# Shaping a minibinder against a sigma-70 domain

The starting design is a helical minibinder of 84 residues, modelled against an RNA polymerase sigma-70 domain-containing protein from Eubacteriales.

Target: MEHTLALIGRAHQGDKEARDTLFEENTGLIYSVARRFLGRGVEMEDLFQIGSIGLLKAVDKFDPAFEVKFSTYAIPIEYDKGNDRKSLKIRDF

Starting binder: SKLKEKLKEILKKLENPESKYEEYMYDDIKDAIDFLEGKNDNIEEIELDIKGLENMPPEFGEIGELAKEFAEEVKKAYEKKLNQ

Modelled complex:
């Protein structure tokens, strides 16, 4: 989507407002991924933090030249971070 | 509802999601439809489905906007069930 790509370009140039807007507009992805981790002993607040980290990394690393939707790129990263957190000591938090 | 039925028809047309994440989003809409039809009563799942639908990213276009509207209907039913 042109809107999301424009915001990513601005975020990569250091525009903090664009970065915050990208996060706010894409929180649905965080909730969707967290939904898949219900019943695995991870608190929702922790799942949201894990997903937030993954989403922000996706913003930082996404390149429009990948020729995929941002959401296609972002969701696998958020899922991996959720798995890593659960695998890496979610119980320690 | 009319919005529920519209979403059911759209989902039939989108039988082949482009990716795993689109599959998740479509499944969340379906879970919410099942909740309204009395086929799903998992309150914890529906609460997250509502939050996800309320915050659909712009890249999902019209189905995302319809999902946001649908989330209001699902939320009302969810709140009514919590008061039982």
């Amino acid at each position: 989507m042109e809107h999301t790509l424009a915001l990513i370009g601005r975020a990569h140039q250091g525009d903090k407002e664009a970065r915050d807007t990208l996060f706010e507009e894409n929180t649905g992805l965080i909730y969707s991924v967290a939904r898949r981790f219900l019943g695995r002993g991870v608190e929702m607040e922790d799942l949201f933090q894990i997903g937030s980290i993954g989403l922000l990394k996706a913003v930082d690393k996404f390149d429009p030249a990948f020729e995929v939707k941002f959401s296609t790129y972002a969701i696998p990263i958020e899922y991996d971070k959720g798995n890593d957190r659960k695998s890496l000591k979610i119980r320690d938090f | 509802s009319k919005l529920k039925e519209k979403l059911k028809e759209i989902l039939k047309k989108l039988e082949n999601p482009e990716s795993k994440y689109e599959e998740y989003m479509y499944d969340d809409i379906k879970d919410a439809i099942d909740f309204l039809e009395g086929k799903n009563d998992n309150i914890e799942e529906i609460e997250l489905d509502i939050k996800g639908l309320e915050n659909m990213p712009p890249e999902f276009g019209e189905i995302g906007e319809l999902a946001k509207e649908f989330a209001e209907e699902v939320k009302k039913a969810y709140e009514k069930k919590l008061n039982q």

The binder's second and third helices present acidic side chains to the target's R35 and R36. Binder Y21 lies against target S71, T72 and I75, while the loop after helix 3 reaches target G28, L29 and S71. Every structure and binding effect here is computed, with nothing measured.

Each round alters the template, meaning the best design so far. Substitutions carry forward only when they improve on it.

## 1. D28A

Does D28A reduce the binder's predicted affinity?

Result: No, it raises it, and the variant becomes the template.

In helix 2, D28 hydrogen-bonds to target S32 and forms a salt bridge with R36. Alanine makes no lasting contact, while binder Y24 trades a backbone hydrogen bond to target R36 for contact with S32. Stripping water from the aspartate may cost more than its bonds repay.

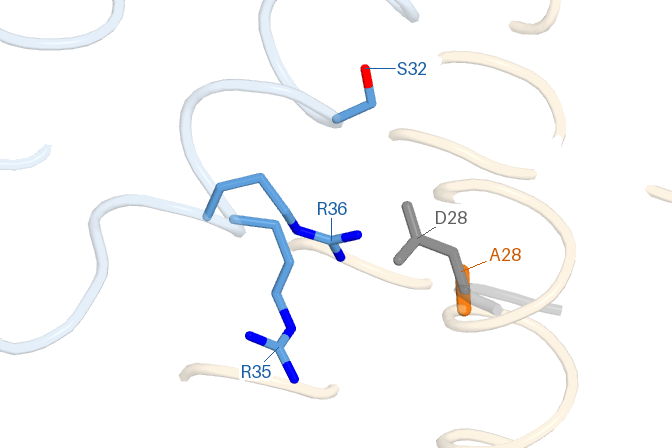
D28A beside target S32, R35 and R36, with the old side chain gray, the new one orange and target residues blue. Here and below, any dashes link polar atoms that lie close in one sampled model; the text goes by what most predictions agree on, which may be fewer bonds.

## 2. E45A and L48A

Does the E45A/L48A variant lose or gain affinity?

Result: It gains predicted affinity, and both substitutions join D28A in the template.

These helix 3 positions give up target A34, L38 and M44, plus a salt bridge to R35, though both alanines still touch that arginine. Smaller side chains may let the helix settle better, but neither substitution is tested alone.

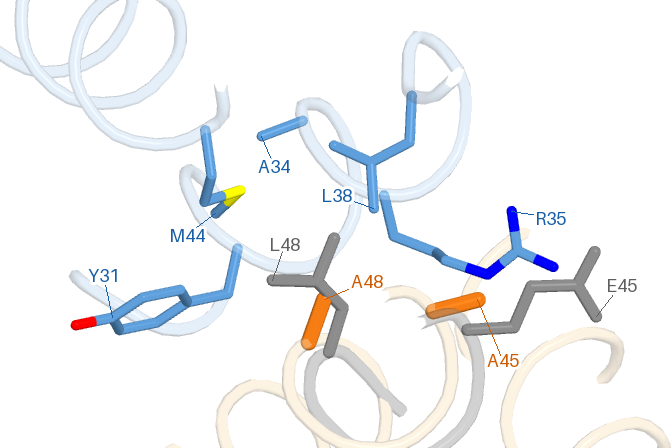
E45A and L48A near target R35, L38 and M44.

## 3. P57M

Is P57M favourable or unfavourable for binding?

Result: Strongly unfavourable in the prediction.

Methionine keeps the loop proline's contacts with target N26 and L29 and adds F70 and S71, while binder E22 loses its salt bridge to target K69. Proline's rigidity may matter more than the extra reach.

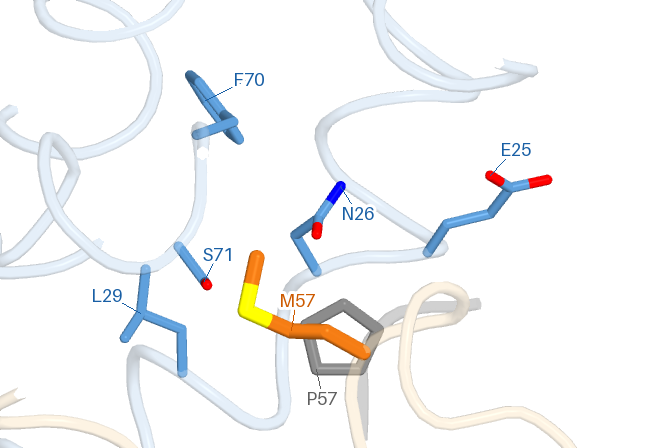
P57M among target N26, L29, F70 and S71.

## 4. Y21V and K51I

Do Y21V and K51I reduce affinity?

Result: Yes, predicted affinity falls sharply.

In helix 2, valine keeps target L29 and S71 but exchanges S32 for I75. In helix 3, isoleucine meets target Y31 as lysine does. Binder D27 also loses its salt bridge to target R36. Either substitution could be responsible.

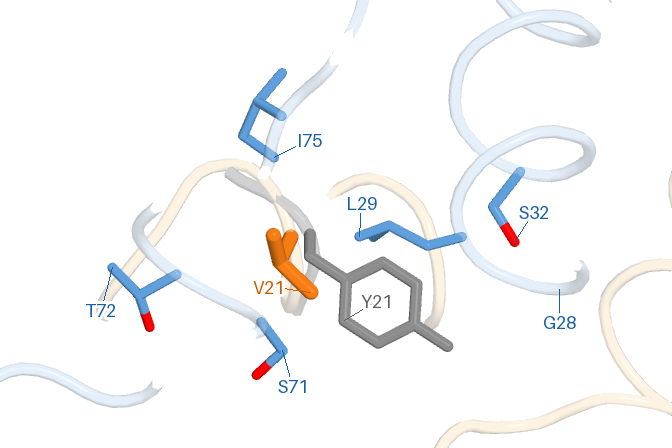
Y21V with target L29, S32, S71 and I75.

## 5. D31W

Does D31W lose or gain affinity relative to the template?

Result: It is predicted to lose a great deal.

D31, in helix 2, forms salt bridges with target R35 and R36. With tryptophan, the binder cannot be placed reliably. A bulky, neutral ring is probably a poor replacement for a carboxylate beside these arginines.

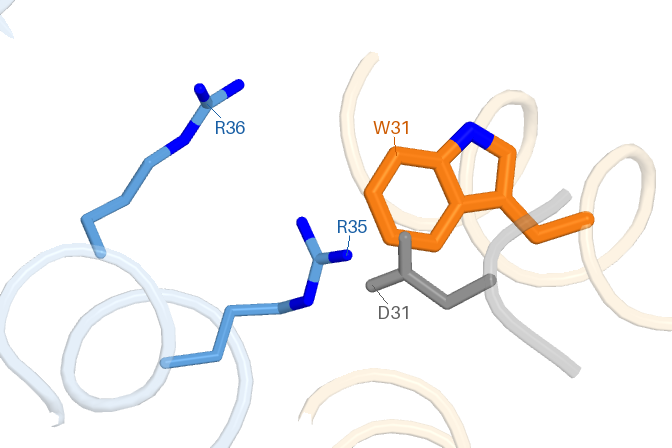
D31W beside target R35 and R36.

## 6. Y21I

Is Y21I favourable or unfavourable?

Result: Neither; predicted binding is about the same, so the template stays.

Isoleucine retains target L29 and picks up I75 in place of S32 and S71, suggesting that a sizeable hydrophobic side chain can replace the ring. The bridge from binder E22 to target K69 disappears too, so it seems dispensable.

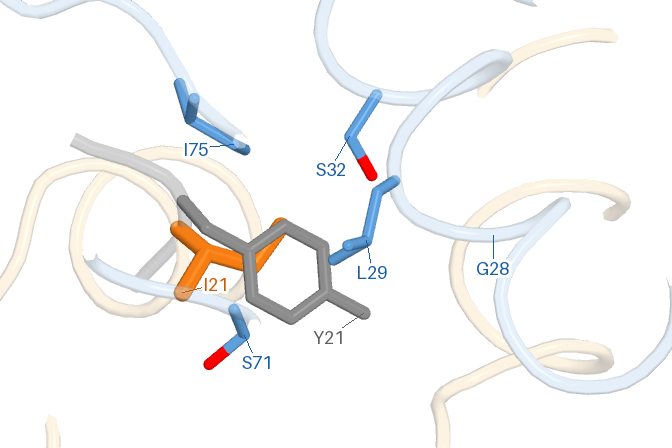
Y21I among target L29, S32, S71 and I75.

## 7. N55S

Does N55S weaken binding?

Result: Yes, modelled binding is far weaker.

Serine preserves this loop position's backbone hydrogen bond with target G28 and adds contact with T27. However, binder E22 and E59 both leave target K69, and E59 loses its bond to the target's S71 backbone. Asparagine may help position the wider loop.

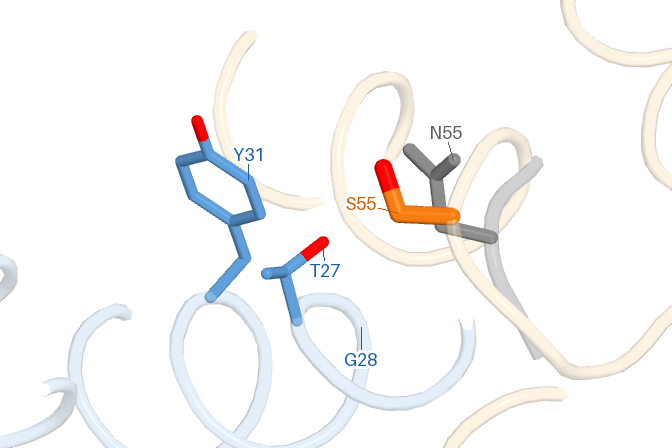
N55S near target T27, G28 and Y31.

## 8. P58G and E59N

Does the P58G/E59N variant lose or gain affinity?

Result: It suffers a large predicted loss.

Glycine gives up proline's contact with target E25. Asparagine merely grazes target M1, whereas glutamate touches K69 and hydrogen-bonds to S71. Binder P57 also leaves target L29. A looser loop and lost hydrogen bonds could both contribute.

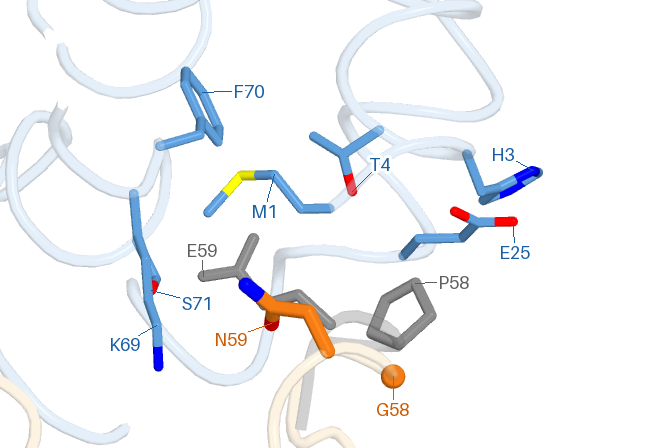
P58G and E59N with target M1, E25, K69 and S71.

## 9. D49Y

Does D49Y help or hurt binding?

Result: It hurts predicted binding severely.

From helix 3, D49 pairs with target R35 and R36. The tyrosine variant has no trustworthy bound arrangement. As at binder position 31, lost charge, added bulk or both are plausible causes.

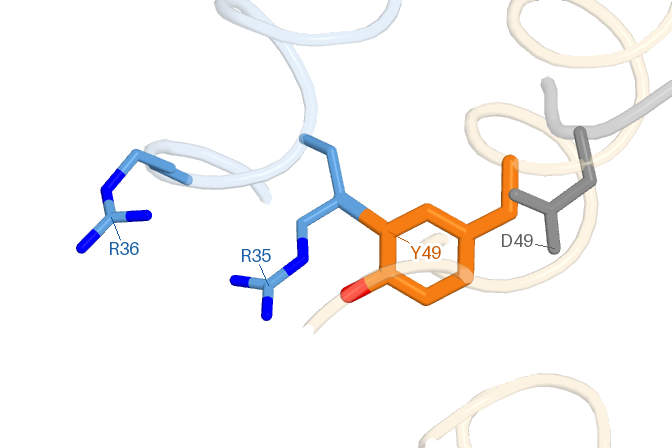
D49Y beside target R35 and R36.

## 10. K51M and E59V

Do K51M and E59V reduce affinity?

Result: Yes, computed affinity drops steeply.

The template's K51 rests against target Y31, and its E59 hydrogen-bonds to target S71. Valine's side chain cannot make such bonds, but the variant's placement is too uncertain to describe, and the two effects cannot be separated.

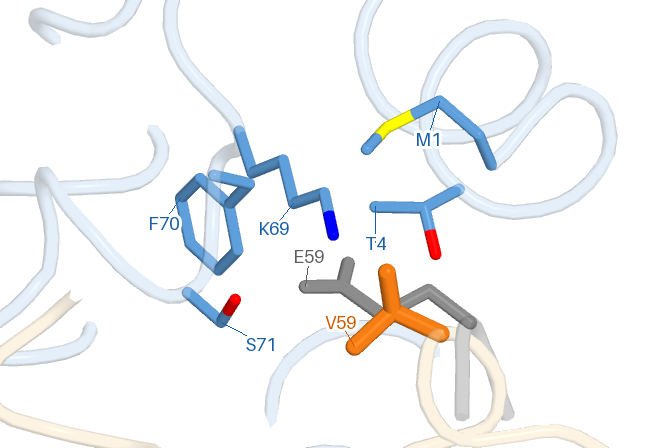
E59V near target K69, F70 and S71.

## 11. S19N and A45V

Is affinity lost or gained with S19N and A45V?

Result: Predicted affinity is lost.

In the loop before helix 2, asparagine keeps serine's contact with target T72 and adds hydrogen bonds to S71 and T72. Valine, like alanine, touches target R35. Binder E59 loses its bond to the target's S71 backbone, so the new bonds may compete with an existing one, though valine's bulk could also matter.

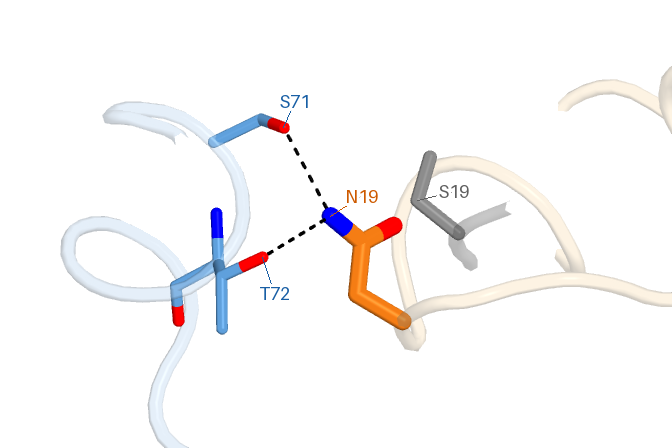
S19N beside target S71 and T72.

## 12. N55S and P58M

Are N55S and P58M together favourable or unfavourable?

Result: Highly unfavourable for modelled binding.

The loop loses its backbone hydrogen bond to target G28, and methionine only brushes target E25, where proline sits snugly. N55S is very costly alone, so this says little about P58M.

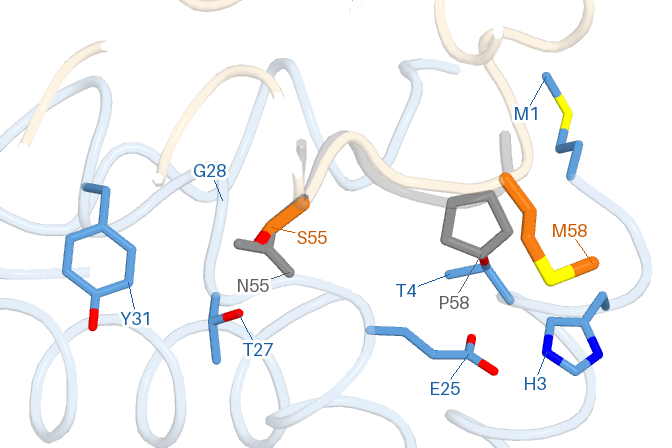
N55S and P58M with target E25, T27 and G28.

## 13. Y24M

Does Y24M reduce affinity?

Result: No, predicted affinity is roughly unchanged, and the template keeps Y24.

Methionine covers the same target residues from helix 2: S32, V33 and R36. Binder E59 slips away from target K69 without evident cost. A flexible hydrophobic chain apparently serves as well as the ring.

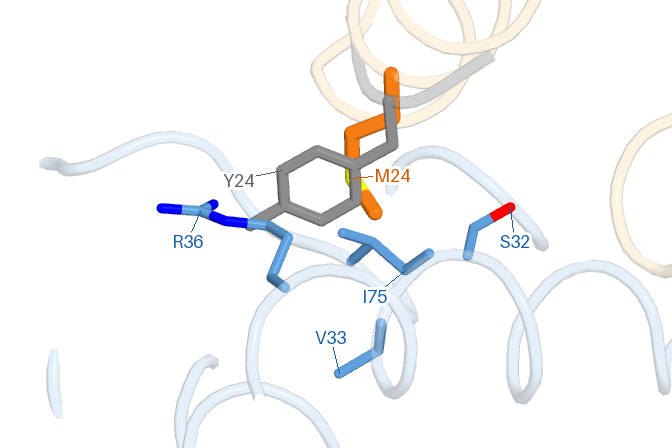
Y24M against target S32, V33 and R36.

## 14. D27W and A45Y

Does the D27W/A45Y variant lose or gain affinity?

Result: It loses heavily in the prediction.

In the template, D27 on helix 2 pairs with target R36, and binder A45 touches target R35. The variant finds no dependable fit. Large rings may crowd the arginines, and a negative charge is lost as well.

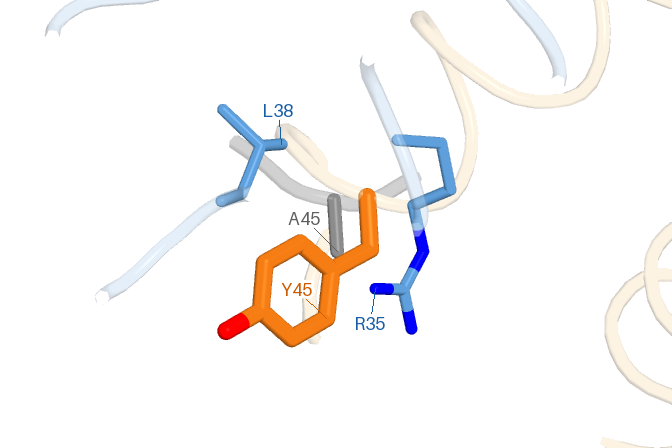
A45Y, overlaid on the template's pose, near target R35 and L38.

## 15. K51E

Is K51E favourable or unfavourable?

Result: Very unfavourable for computed binding.

Glutamate lies against target Y31 just as lysine does, so the contacts do not explain the drop. One possibility is that the aromatic ring, or the binder's own acidic surface, prefers a positive neighbour.

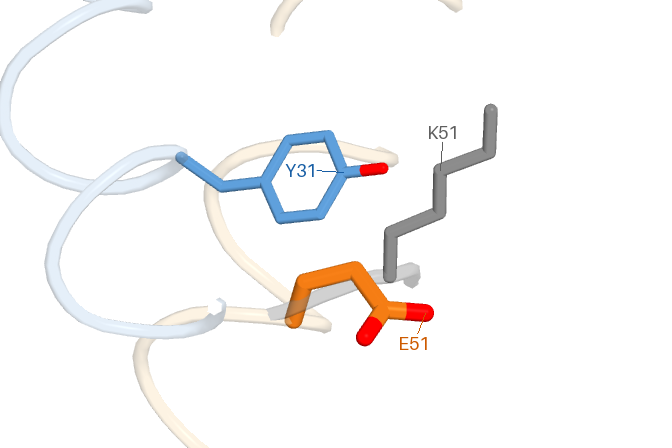
K51E beside target Y31.

## 16. S19L

Does S19L lower affinity?

Result: Yes, expected affinity is much lower.

Leucine hardly reaches target T72, serine's partner. Binder Y21 loses target L29 and S32, while binder M25 meets target G28 and L29. The larger loop residue may shift how helix 2 sits.

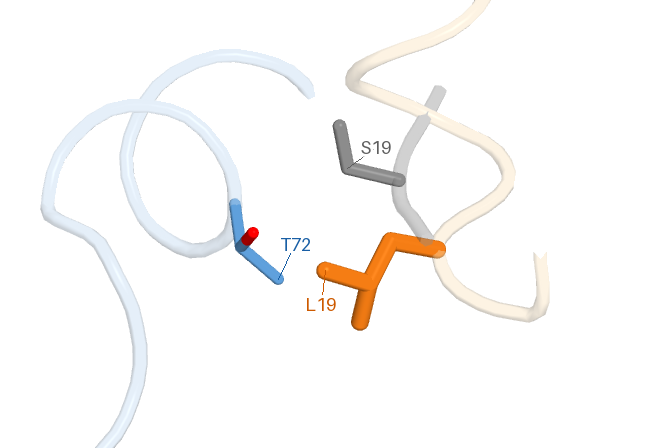
S19L next to target T72.

## 17. Y21S and Y24M

Does the Y21S/Y24M variant lose or gain affinity?

Result: It loses predicted affinity.

Serine keeps target S71 but gives up L29 and S32. Methionine retains target S32 and V33, exchanging R36 for I75 and Y79. Since Y24M alone is neutral, the missing hydrophobic bulk at binder position 21 is the likelier cause.

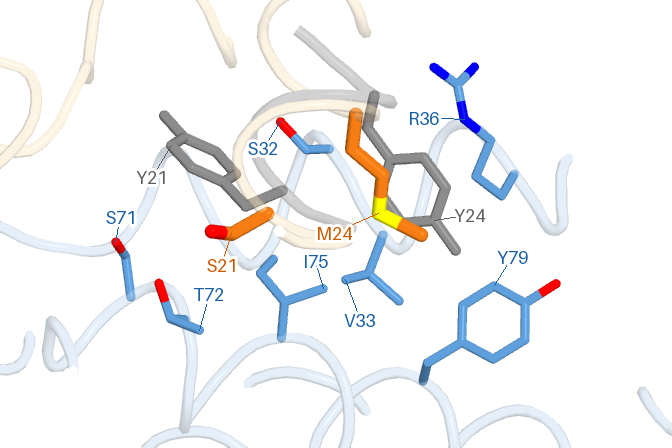
Y21S and Y24M among target S32, V33, S71, I75 and Y79.

## 18. E18N and F60I

Are E18N and F60I favourable or unfavourable?

Result: Unfavourable for predicted binding.

Both loop positions loosen: asparagine loses glutamate's faint contact with target T72, and isoleucine only skims target S71, where phenylalanine rests. Losing the ring may matter, but neither substitution is isolated.

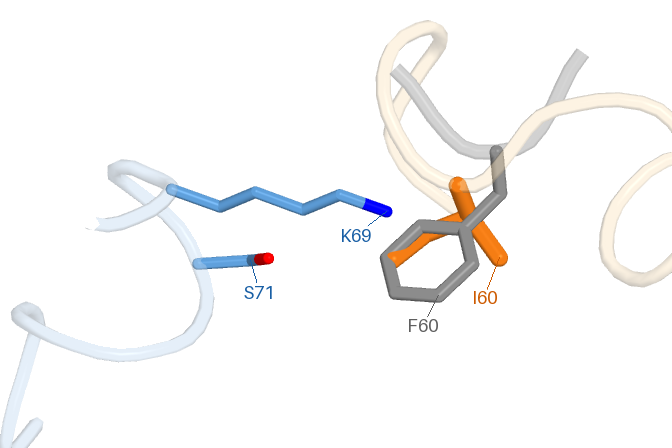
F60I near target K69 and S71.

## What this target wants

The best design comes from round 2 and carries D28A, E45A and L48A. It is predicted to bind far better than the start, with a confidently modelled interface.

Final binder: SKLKEKLKEILKKLENPESKYEEYMYDAIKDAIDFLEGKNDNIEAIEADIKGLENMPPEFGEIGELAKEFAEEVKKAYEKKLNQ

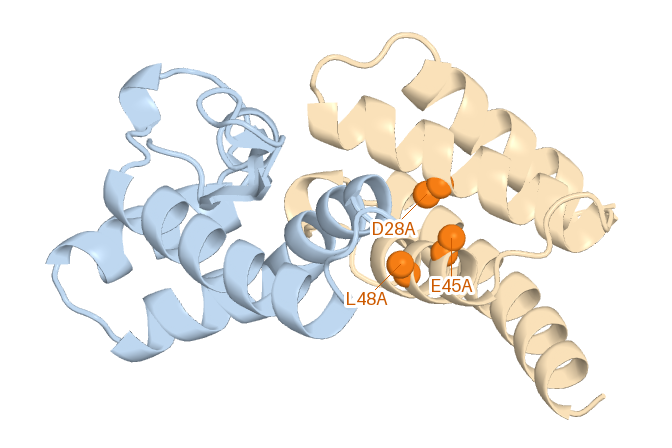
The final complex, with the target pale blue, the binder pale orange and the side chains from D28A, E45A and L48A as orange spheres.

The predictions favour aspartates at binder positions 31 and 49, facing target R35 and R36, with binder D27 also pairing with R36. Nearby, they favour alanine at 28 and, tested together, at 45 and 48. An extra salt bridge is therefore no guarantee of improvement, and every variant that adds an aromatic ring beside these arginines fares far worse.

On helix 2, sizeable hydrophobic side chains suit the target surface around L29 and V33: tyrosine or isoleucine at binder position 21, and tyrosine or methionine at 24. A small serine is preferred at binder position 19, and lysine at 51, against target Y31.

The predictions also favour keeping the binder's loop after helix 3 intact. The evidence is direct for N55 and P57, while that for P58, E59 and F60 comes from paired substitutions. Avoid reversing the binder's charge at 51 or reshaping this loop merely to add contacts, since touching more of the target can still mean weaker predicted binding.